Substitutions in a minibinder against a Coprococcus SPOR domain-containing protein

The target was a SPOR domain-containing protein from Coprococcus.

Target sequence: MNPSDKNTDSESPNFSPSVTYSVQVGAFRNPAYARRLLNELTEMDFPARIDDSSQYDRVLVGQFDVLNDAAMMERRLKQSGYPTVIVSFSEEA

Starting design: GEEIDEEILEEFIEAVYELVGSIKEYEPVEAEEYESEKGEKIYVLVFRNPNTGEKFVAVMDEDGNIFIWSEGREVSKAVKFAFSMIEKYEQ

A model of the two together, with the target as the first chain:
């Protein structure tokens, strides 16, 4: 068992930057298009979300700490006919 | 397909690099424009990693919406998907 996920930054020396992975299915300048795709994916029980932190509304599926888990989700989405690319996000101090 | 206007191409390449930061080592190797029977346009880019030979395909419509397929150069499939999404949005 390792230091807790709680904010023990002063006592816990094990601070490492984390990278998370998601499967991107589309990036839209029109928010209505992103929401339509989001609704479609959610209706199929994919854990989809919209990331609107940039000039694009990005429709992302899942959030994984391990690349292989994102790859498994990507395969499921490909089997359903969706465009997929795995994208990563880093948490910065 | 047809040749993409250079200004659109440069904007498209930049957008793909922004959306998929891990691909900055990939280079665009094919760039074409396609048009539907209704006159709707889409732009297709194929990127290739010069070290591994891996490819992916990006598609952008006239509104700047972008779809990306890793691991494949299924341009015909990407074109069909893009036009189907445009049709859905118009409903």
């Amino acid at each position: 068992m390792n230091p807790s996920d709680k904010n023990t930054d002063s006592e816990s020396p094990n601070f490492s930057p984390s990278v998370t992975y998601s499967v991107q299915v589309g990036a839209f300048r029109n928010p209505a298009y992103a929401r339509r795709l989001l609704n479609e994916l959610t209706e199929m029980d994919f854990p989809a979300r919209i990331d609107d932190s940039s000039q694009y509304d990005r429709v992302l599926v899942g959030q994984f700490d391990v690349l292989n888990d994102a790859a498994m989700m990507e395969r499921r989405l490909k089997q359903s006919g969706y465009p997929t690319v795995i994208v990563s996000f880093s948490e910065e101090a | 397909g047809e040749e993409i206007d250079e200004e659109i191409l440069e904007e498209f390449i930049e957008a793909v690099y922004e959306l998929v930061g891990s691909i900055k080592e990939y280079e665009p190797v094919e760039a074409e424009e396609y048009e539907s029977e209704k006159g709707e346009k889409i732009y297709v880019l194929v990127f290739r990693n010069p070290n591994t030979g891996e490819k992916f395909v990006a598609v952008m419509d006239e509104d700047g919406n972008i779809f990306i397929w890793s691991e494949g150069r299924e341009v015909s499939k990407a074109v069909k998907f893009a036009f189907s999404m445009i049709e859905k949005y118009e409903q």

All structures, and every judgment of whether binding rose, fell or held, were computed rather than measured.

The first variant, D63E, underperformed the starting design in silico. In a binder loop, Asp63 had only grazed the target's Arg29 and Tyr33, and the longer glutamate merely added a faint contact with Asn30. Contacts appeared elsewhere, but the binder's Glu18 lost its hydrogen bond to target Gln55, and its Phe67 left target Gly26 and Pro83. The starting design remained the running best.

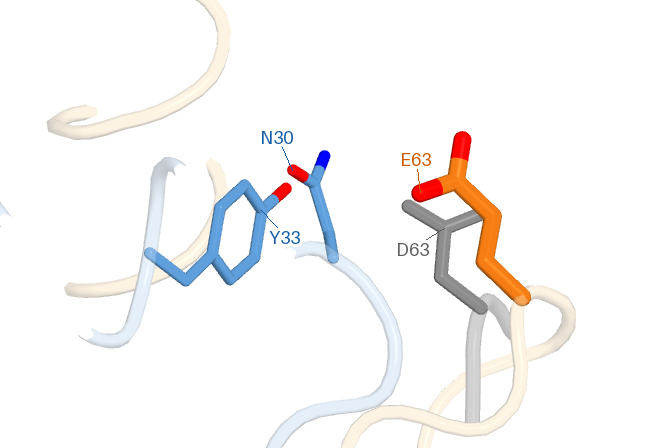
D63E near target Asn30 and Tyr33, with the old side chain in gray, the new one in orange and target residues in blue. Here and below, any dashes link polar atoms that lie close in one sampled model; a bond that most other predictions lack is treated as absent in the text.

D63E together with E90S was predicted to bind more tightly, and the pair became the running best. Glu63 now lay against the target's Tyr33 and hydrogen-bonded to it, while binder Phe56 met target Val85. Position 90, in the binder's second helix, made no lasting contact as either residue. Since D63E alone had been unfavorable, E90S apparently made the difference in this background, though its own contacts did not show how.

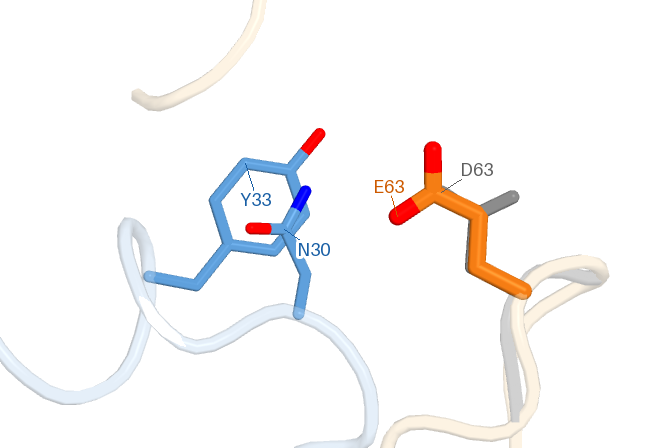
D63E, from the variant also carrying E90S, with target Asn30 and Tyr33.

F56L was computed to be favorable and was carried forward. Phe56, on the binder's third strand, had rested against the target's Val85, whereas the smaller leucine kept no consistent contact with the target. That aromatic contact was evidently dispensable, but the contacts left the gain unexplained.

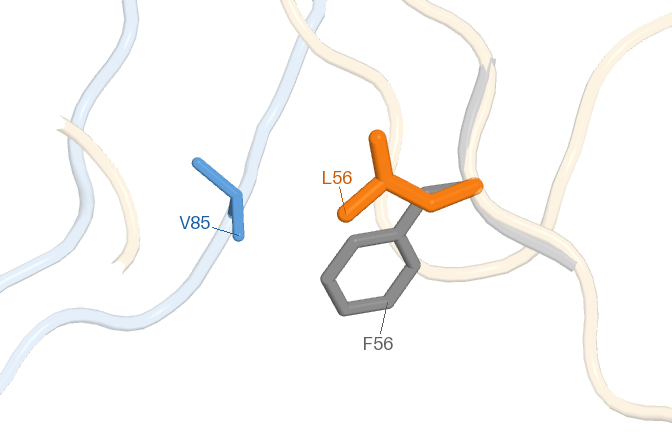
F56L beside target Val85.

Combining V20N with K88N was expected to reduce affinity, and neither was kept. Val20, in a binder loop, had made a nonpolar contact with the target's Val85, which the polar asparagine only brushed. In the binder's second helix, Asn88 retained the backbone hydrogen bond to target Arg36 but lost the lysine's salt bridge to target Glu40. This variant alone could not apportion the blame.

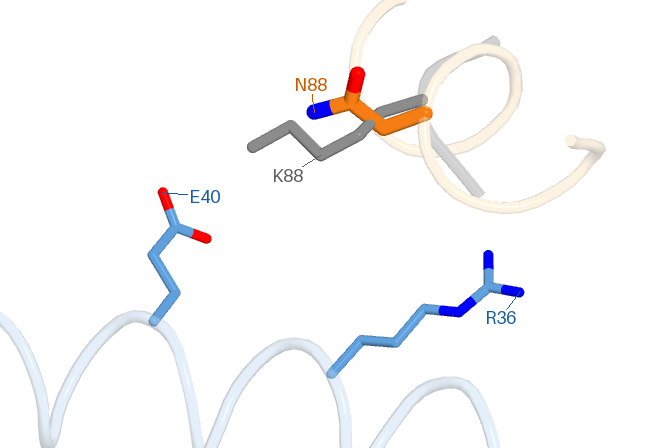
K88N with target Arg36 and Glu40.

G64Y left predicted affinity about the same and was not adopted. Gly64, on the binder's fourth strand, had made only glancing contacts, and the tyrosine settled against the target's Arg29. However, binder Asn65 lost its hydrogen bonds to the backbone of target Arg29 and Asn30, and binder Ser70 lost a bond to the backbone of target Thr84. Gains and losses may have canceled.

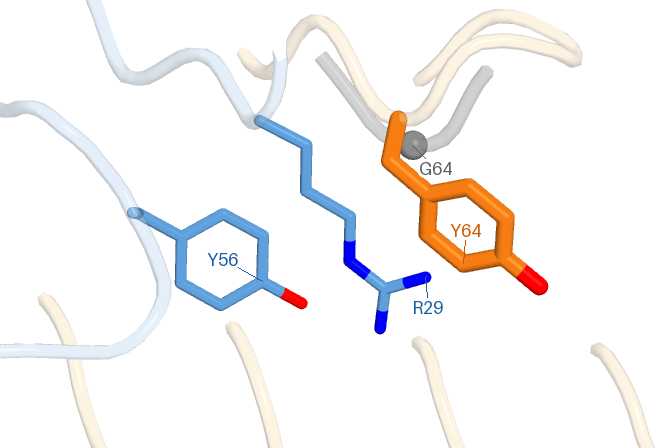
G64Y with target Arg29 and Tyr56.

The variant E18S performed much like the running best in silico, so glutamate stayed. From the binder's first helix, Glu18 had hydrogen-bonded to the target's Gln55, while the short serine just skimmed target Tyr56. The bond probably contributed little, as is common where water can supply equally good partners.

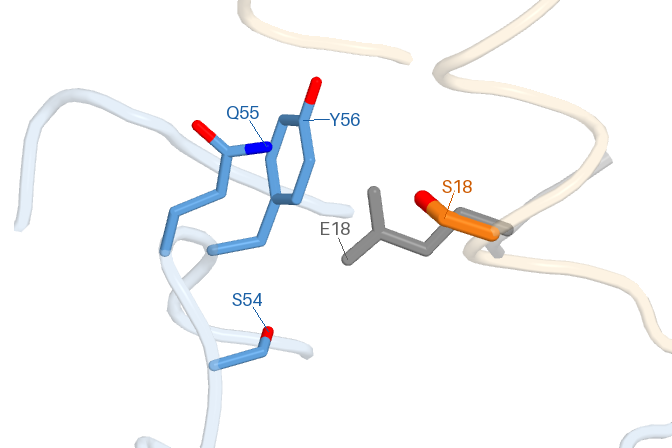
E18S near target Ser54, Gln55 and Tyr56.

N65L was computed to be neutral and was set aside. Asn65, on the binder's fourth strand, had contacted the target's Phe28 and Tyr33 and hydrogen-bonded to the backbone of Arg29 and Asn30. Leucine, lacking a polar group, kept only the Phe28 contact. Compensation may have come from binder Gly64, which formed a backbone hydrogen bond with target Arg29, and binder Ala15, which reached target Tyr56.

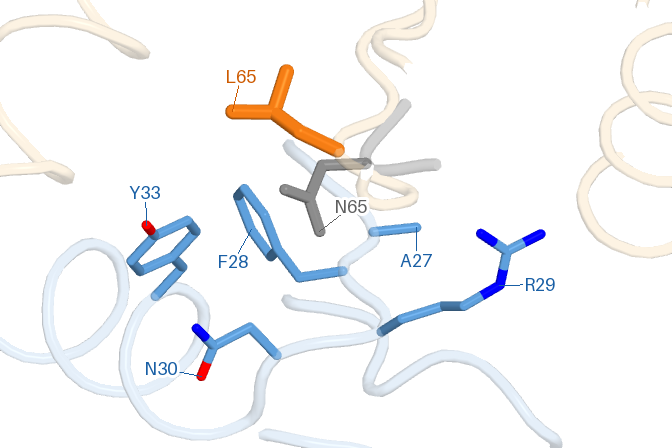
N65L with target Ala27, Phe28, Arg29, Asn30 and Tyr33.

With E40N and F67Y together, affinity was expected to hold level, and the running best stood. The binder's position 40, on its second strand, had no persistent target contact before or after. On the fourth strand, Tyr67 preserved the phenylalanine's contacts with target Phe28 and Pro83 but not with Gly26. The ring seemed to tolerate a hydroxyl, although F67Y was not tested alone.

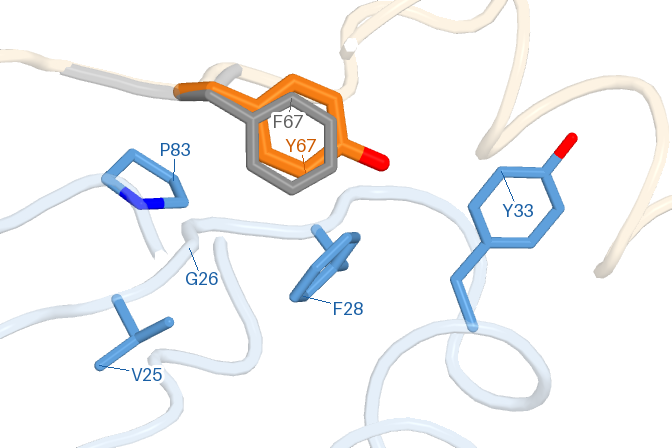
F67Y with target Val25, Gly26, Phe28, Tyr33 and Pro83.

The W69T variant was predicted to bind more weakly and was dropped. Trp69, on the binder's fourth strand, had lain against the target's Pro83. Threonine kept that contact and added hydrogen bonds to target Lys78 and the Thr84 backbone, while binder Ser70 drew away from target Val85. Prolines pack well against aromatic rings, and the new bonds perhaps could not replace the broad face of the indole.

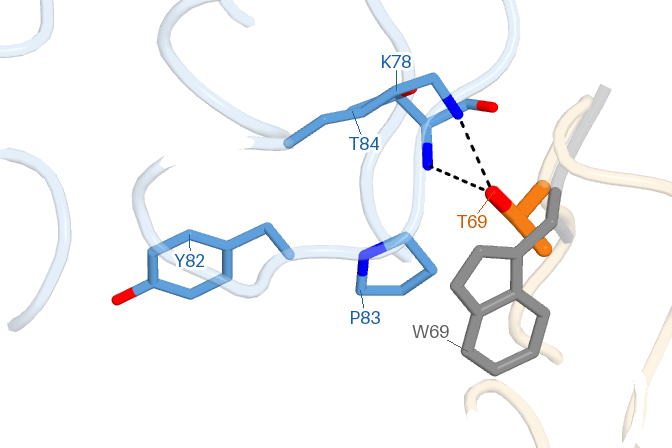
W69T with target Lys78, Tyr82, Pro83 and Thr84.

I68L proved unfavorable in the computation, so isoleucine was retained. On the binder's fourth strand, both residues formed a backbone hydrogen bond with the target's Thr84 and leaned on Val85. Binder Phe67 lost contact with target Gly26, and binder Tyr89 gained a hydrogen bond to target Glu40. Isoleucine's beta-branched side chain favors strand geometry, which may have mattered, but the contacts offered no clear explanation.

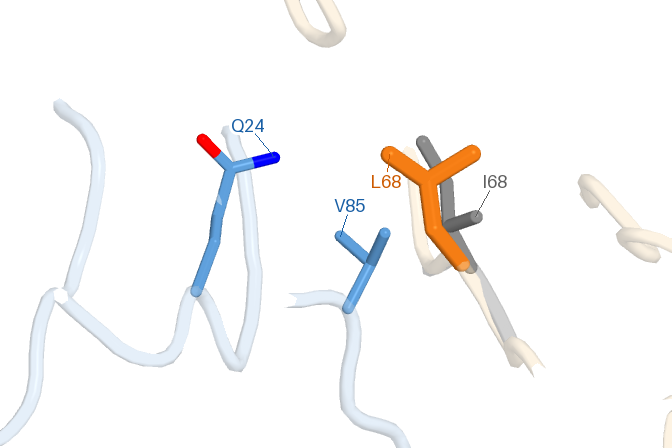
I68L with target Gln24 and Val85.

E63Q made no appreciable difference to predicted binding and was not carried forward. In this comparison the binder's loop residue Glu63 only skirted the target's Arg29, Asn30 and Tyr33, whereas glutamine hydrogen-bonded to Tyr33. Neither the charge nor that bond appeared to count for much.

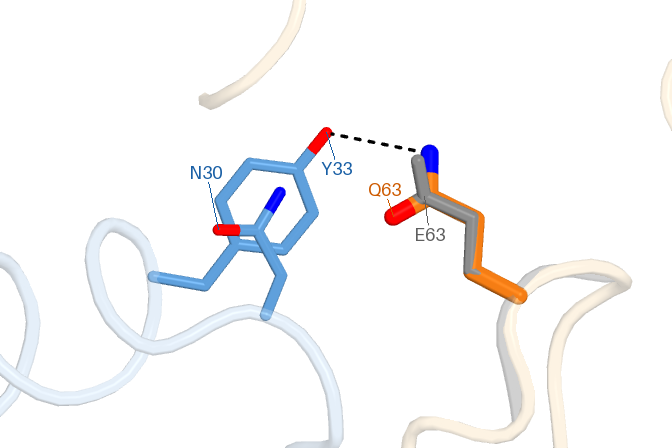
E63Q with target Asn30 and Tyr33.

L19S was expected to reduce affinity sharply and was discarded. Leu19, in the binder's first helix, had nestled among the target's Ala27, Tyr56 and Arg58, with a backbone hydrogen bond to Arg58. Serine gave up all of this for a hydrogen bond to target Gln24. The size of the penalty suggested that leucine anchored the helix by covering nonpolar surface that a small polar side chain could not.

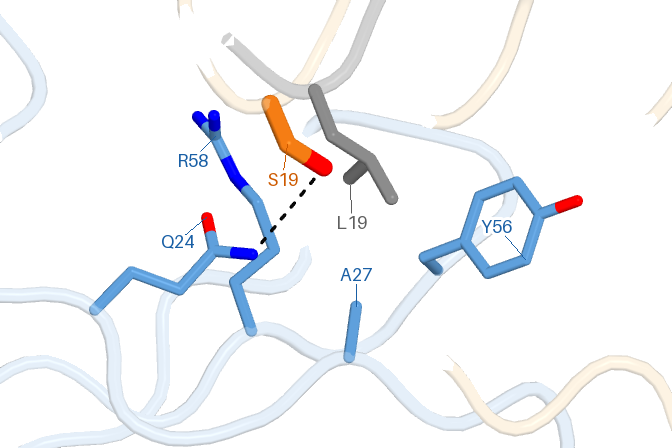
L19S with target Gln24, Ala27, Tyr56 and Arg58.

The K88I variant matched the running best in silico without replacing it. Isoleucine, in the binder's second helix, kept the backbone hydrogen bond to target Arg36 and forfeited the salt bridge to target Glu40. That ion pair therefore looked dispensable. This cast suspicion on V20N in the earlier double variant, though asparagine at 88 could have carried its own cost.

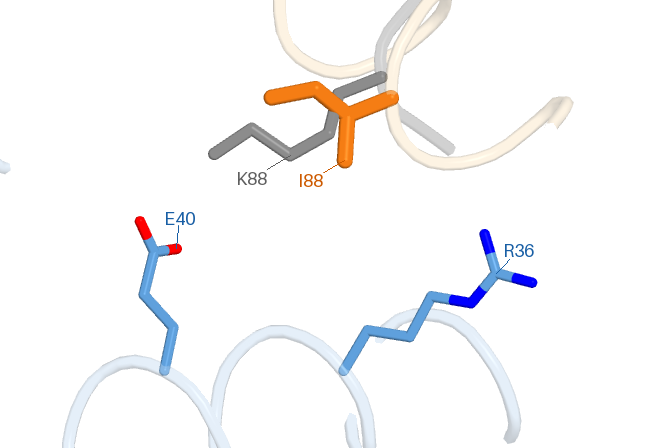
K88I with target Arg36 and Glu40.

Y89L was expected to enhance affinity, and it became the new running best. Tyr89, near the end of the binder's second helix, had contacted the target's Tyr33 and Arg36, with a backbone hydrogen bond to Arg36. Leucine kept these and also reached target Phe28 and Leu37, while binder Ile86 and Ser90 came against Tyr33. The compact aliphatic side chain plausibly fitted this hydrophobic patch better, letting the helix sit closer.

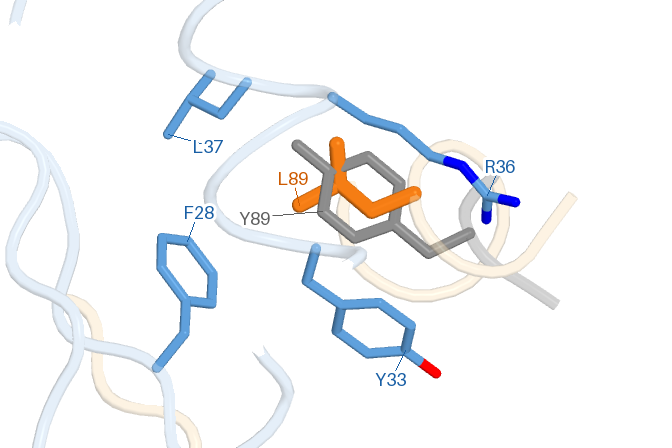
Y89L with target Phe28, Tyr33, Arg36 and Leu37.

I68Y underperformed by a wide margin in silico and was rejected. The tyrosine touched the target's Gln24 and Val85, but the backbone hydrogen bond that Ile68 had made with target Thr84 disappeared. Binder Phe67 also lost target Gly26 and Pro83, and binder Ser70 lost its hydrogen bond to target Glu74. The bulky ring probably pried the strand away. Together with I68L, this pointed to a site sensitive to side-chain shape.

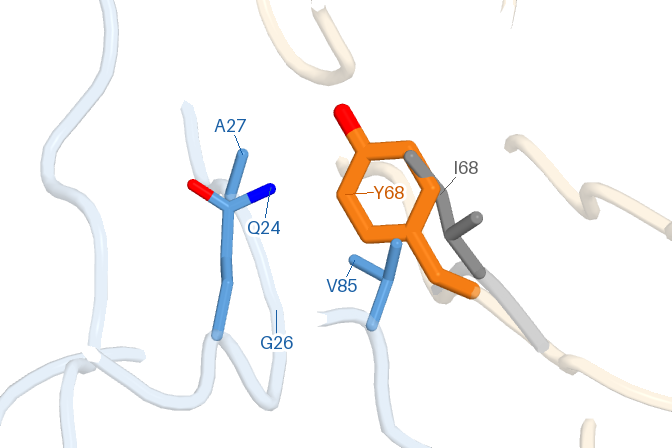
I68Y with target Gln24, Gly26, Ala27 and Val85.

For K88R, computed affinity was essentially unchanged, and lysine stayed. Arginine reproduced the salt bridge from the binder's second helix to the target's Glu40, as its positive charge would suggest, and binder Met85 picked up a contact with target Tyr82. Position 88 again appeared permissive.

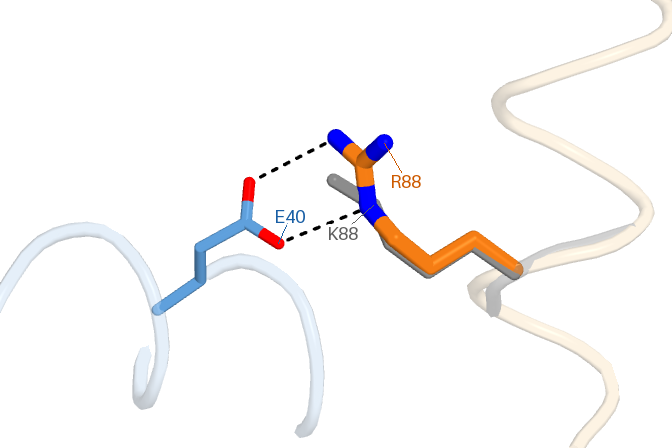
K88R with target Glu40.

E71R was predicted to bind about as tightly as the running best and was not kept. Glu71, in the loop after the binder's fourth strand, had formed a salt bridge with the target's Lys78. Arginine paired with target Glu74 instead, but brought its positive charge close to Lys78. With opposite charges side by side on the target, the reversal seemingly traded one partner for another.

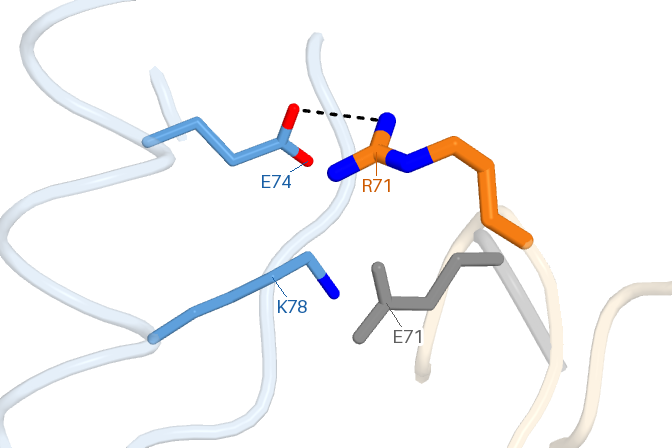
E71R with target Glu74 and Lys78.

The best design overall carried F56L, D63E, Y89L and E90S. It was predicted to bind far more tightly than the starting design, with a confidently modelled interface.

Final design: GEEIDEEILEEFIEAVYELVGSIKEYEPVEAEEYESEKGEKIYVLVFRNPNTGEKLVAVMDEEGNIFIWSEGREVSKAVKFAFSMIEKLSQ

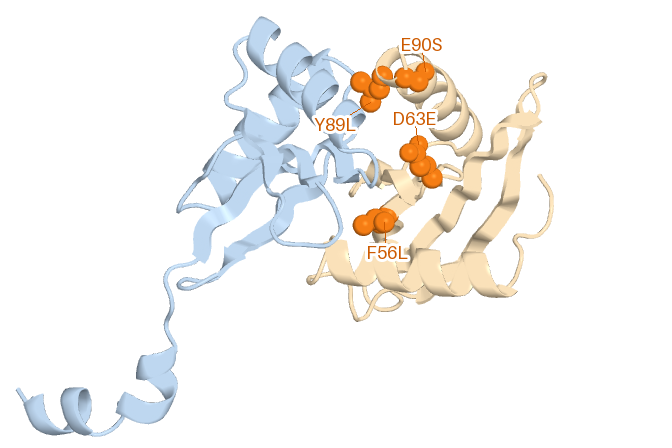
The final complex, with the target in pale blue, the binder in pale orange and side chains that differ from the start as orange spheres.

The predictions favored a binder whose fourth strand bonded backbone to backbone with the target, through Ile66 to target Ala27 and through Ile68 and Ser70 to target Thr84. Along that strand they preferred isoleucine at 68 against target Val85 and tryptophan at 69 against target Pro83, with an aromatic ring at 67 over target Phe28 and Pro83. Leucines supported the strand from the binder's helices, Leu19 among target Ala27, Tyr56 and Arg58, and Leu89 among target Phe28, Tyr33, Arg36 and Leu37. Leucine at binder position 56 and, alongside Glu63, serine at 90 were also favored, for less evident reasons.

The substitutions to avoid, by these predictions, were above all a small polar residue at binder position 19 and a bulky ring at 68, followed by leucine at 68 and threonine at 69. Keeping the nonpolar Val20 was prudent, though its role was never isolated. Polar contacts from binder positions 18, 65, 71 and 88 could be lost or exchanged with little computed effect, so the models rewarded strand pairing and well-fitted hydrophobic side chains more than added side-chain hydrogen bonds or salt bridges.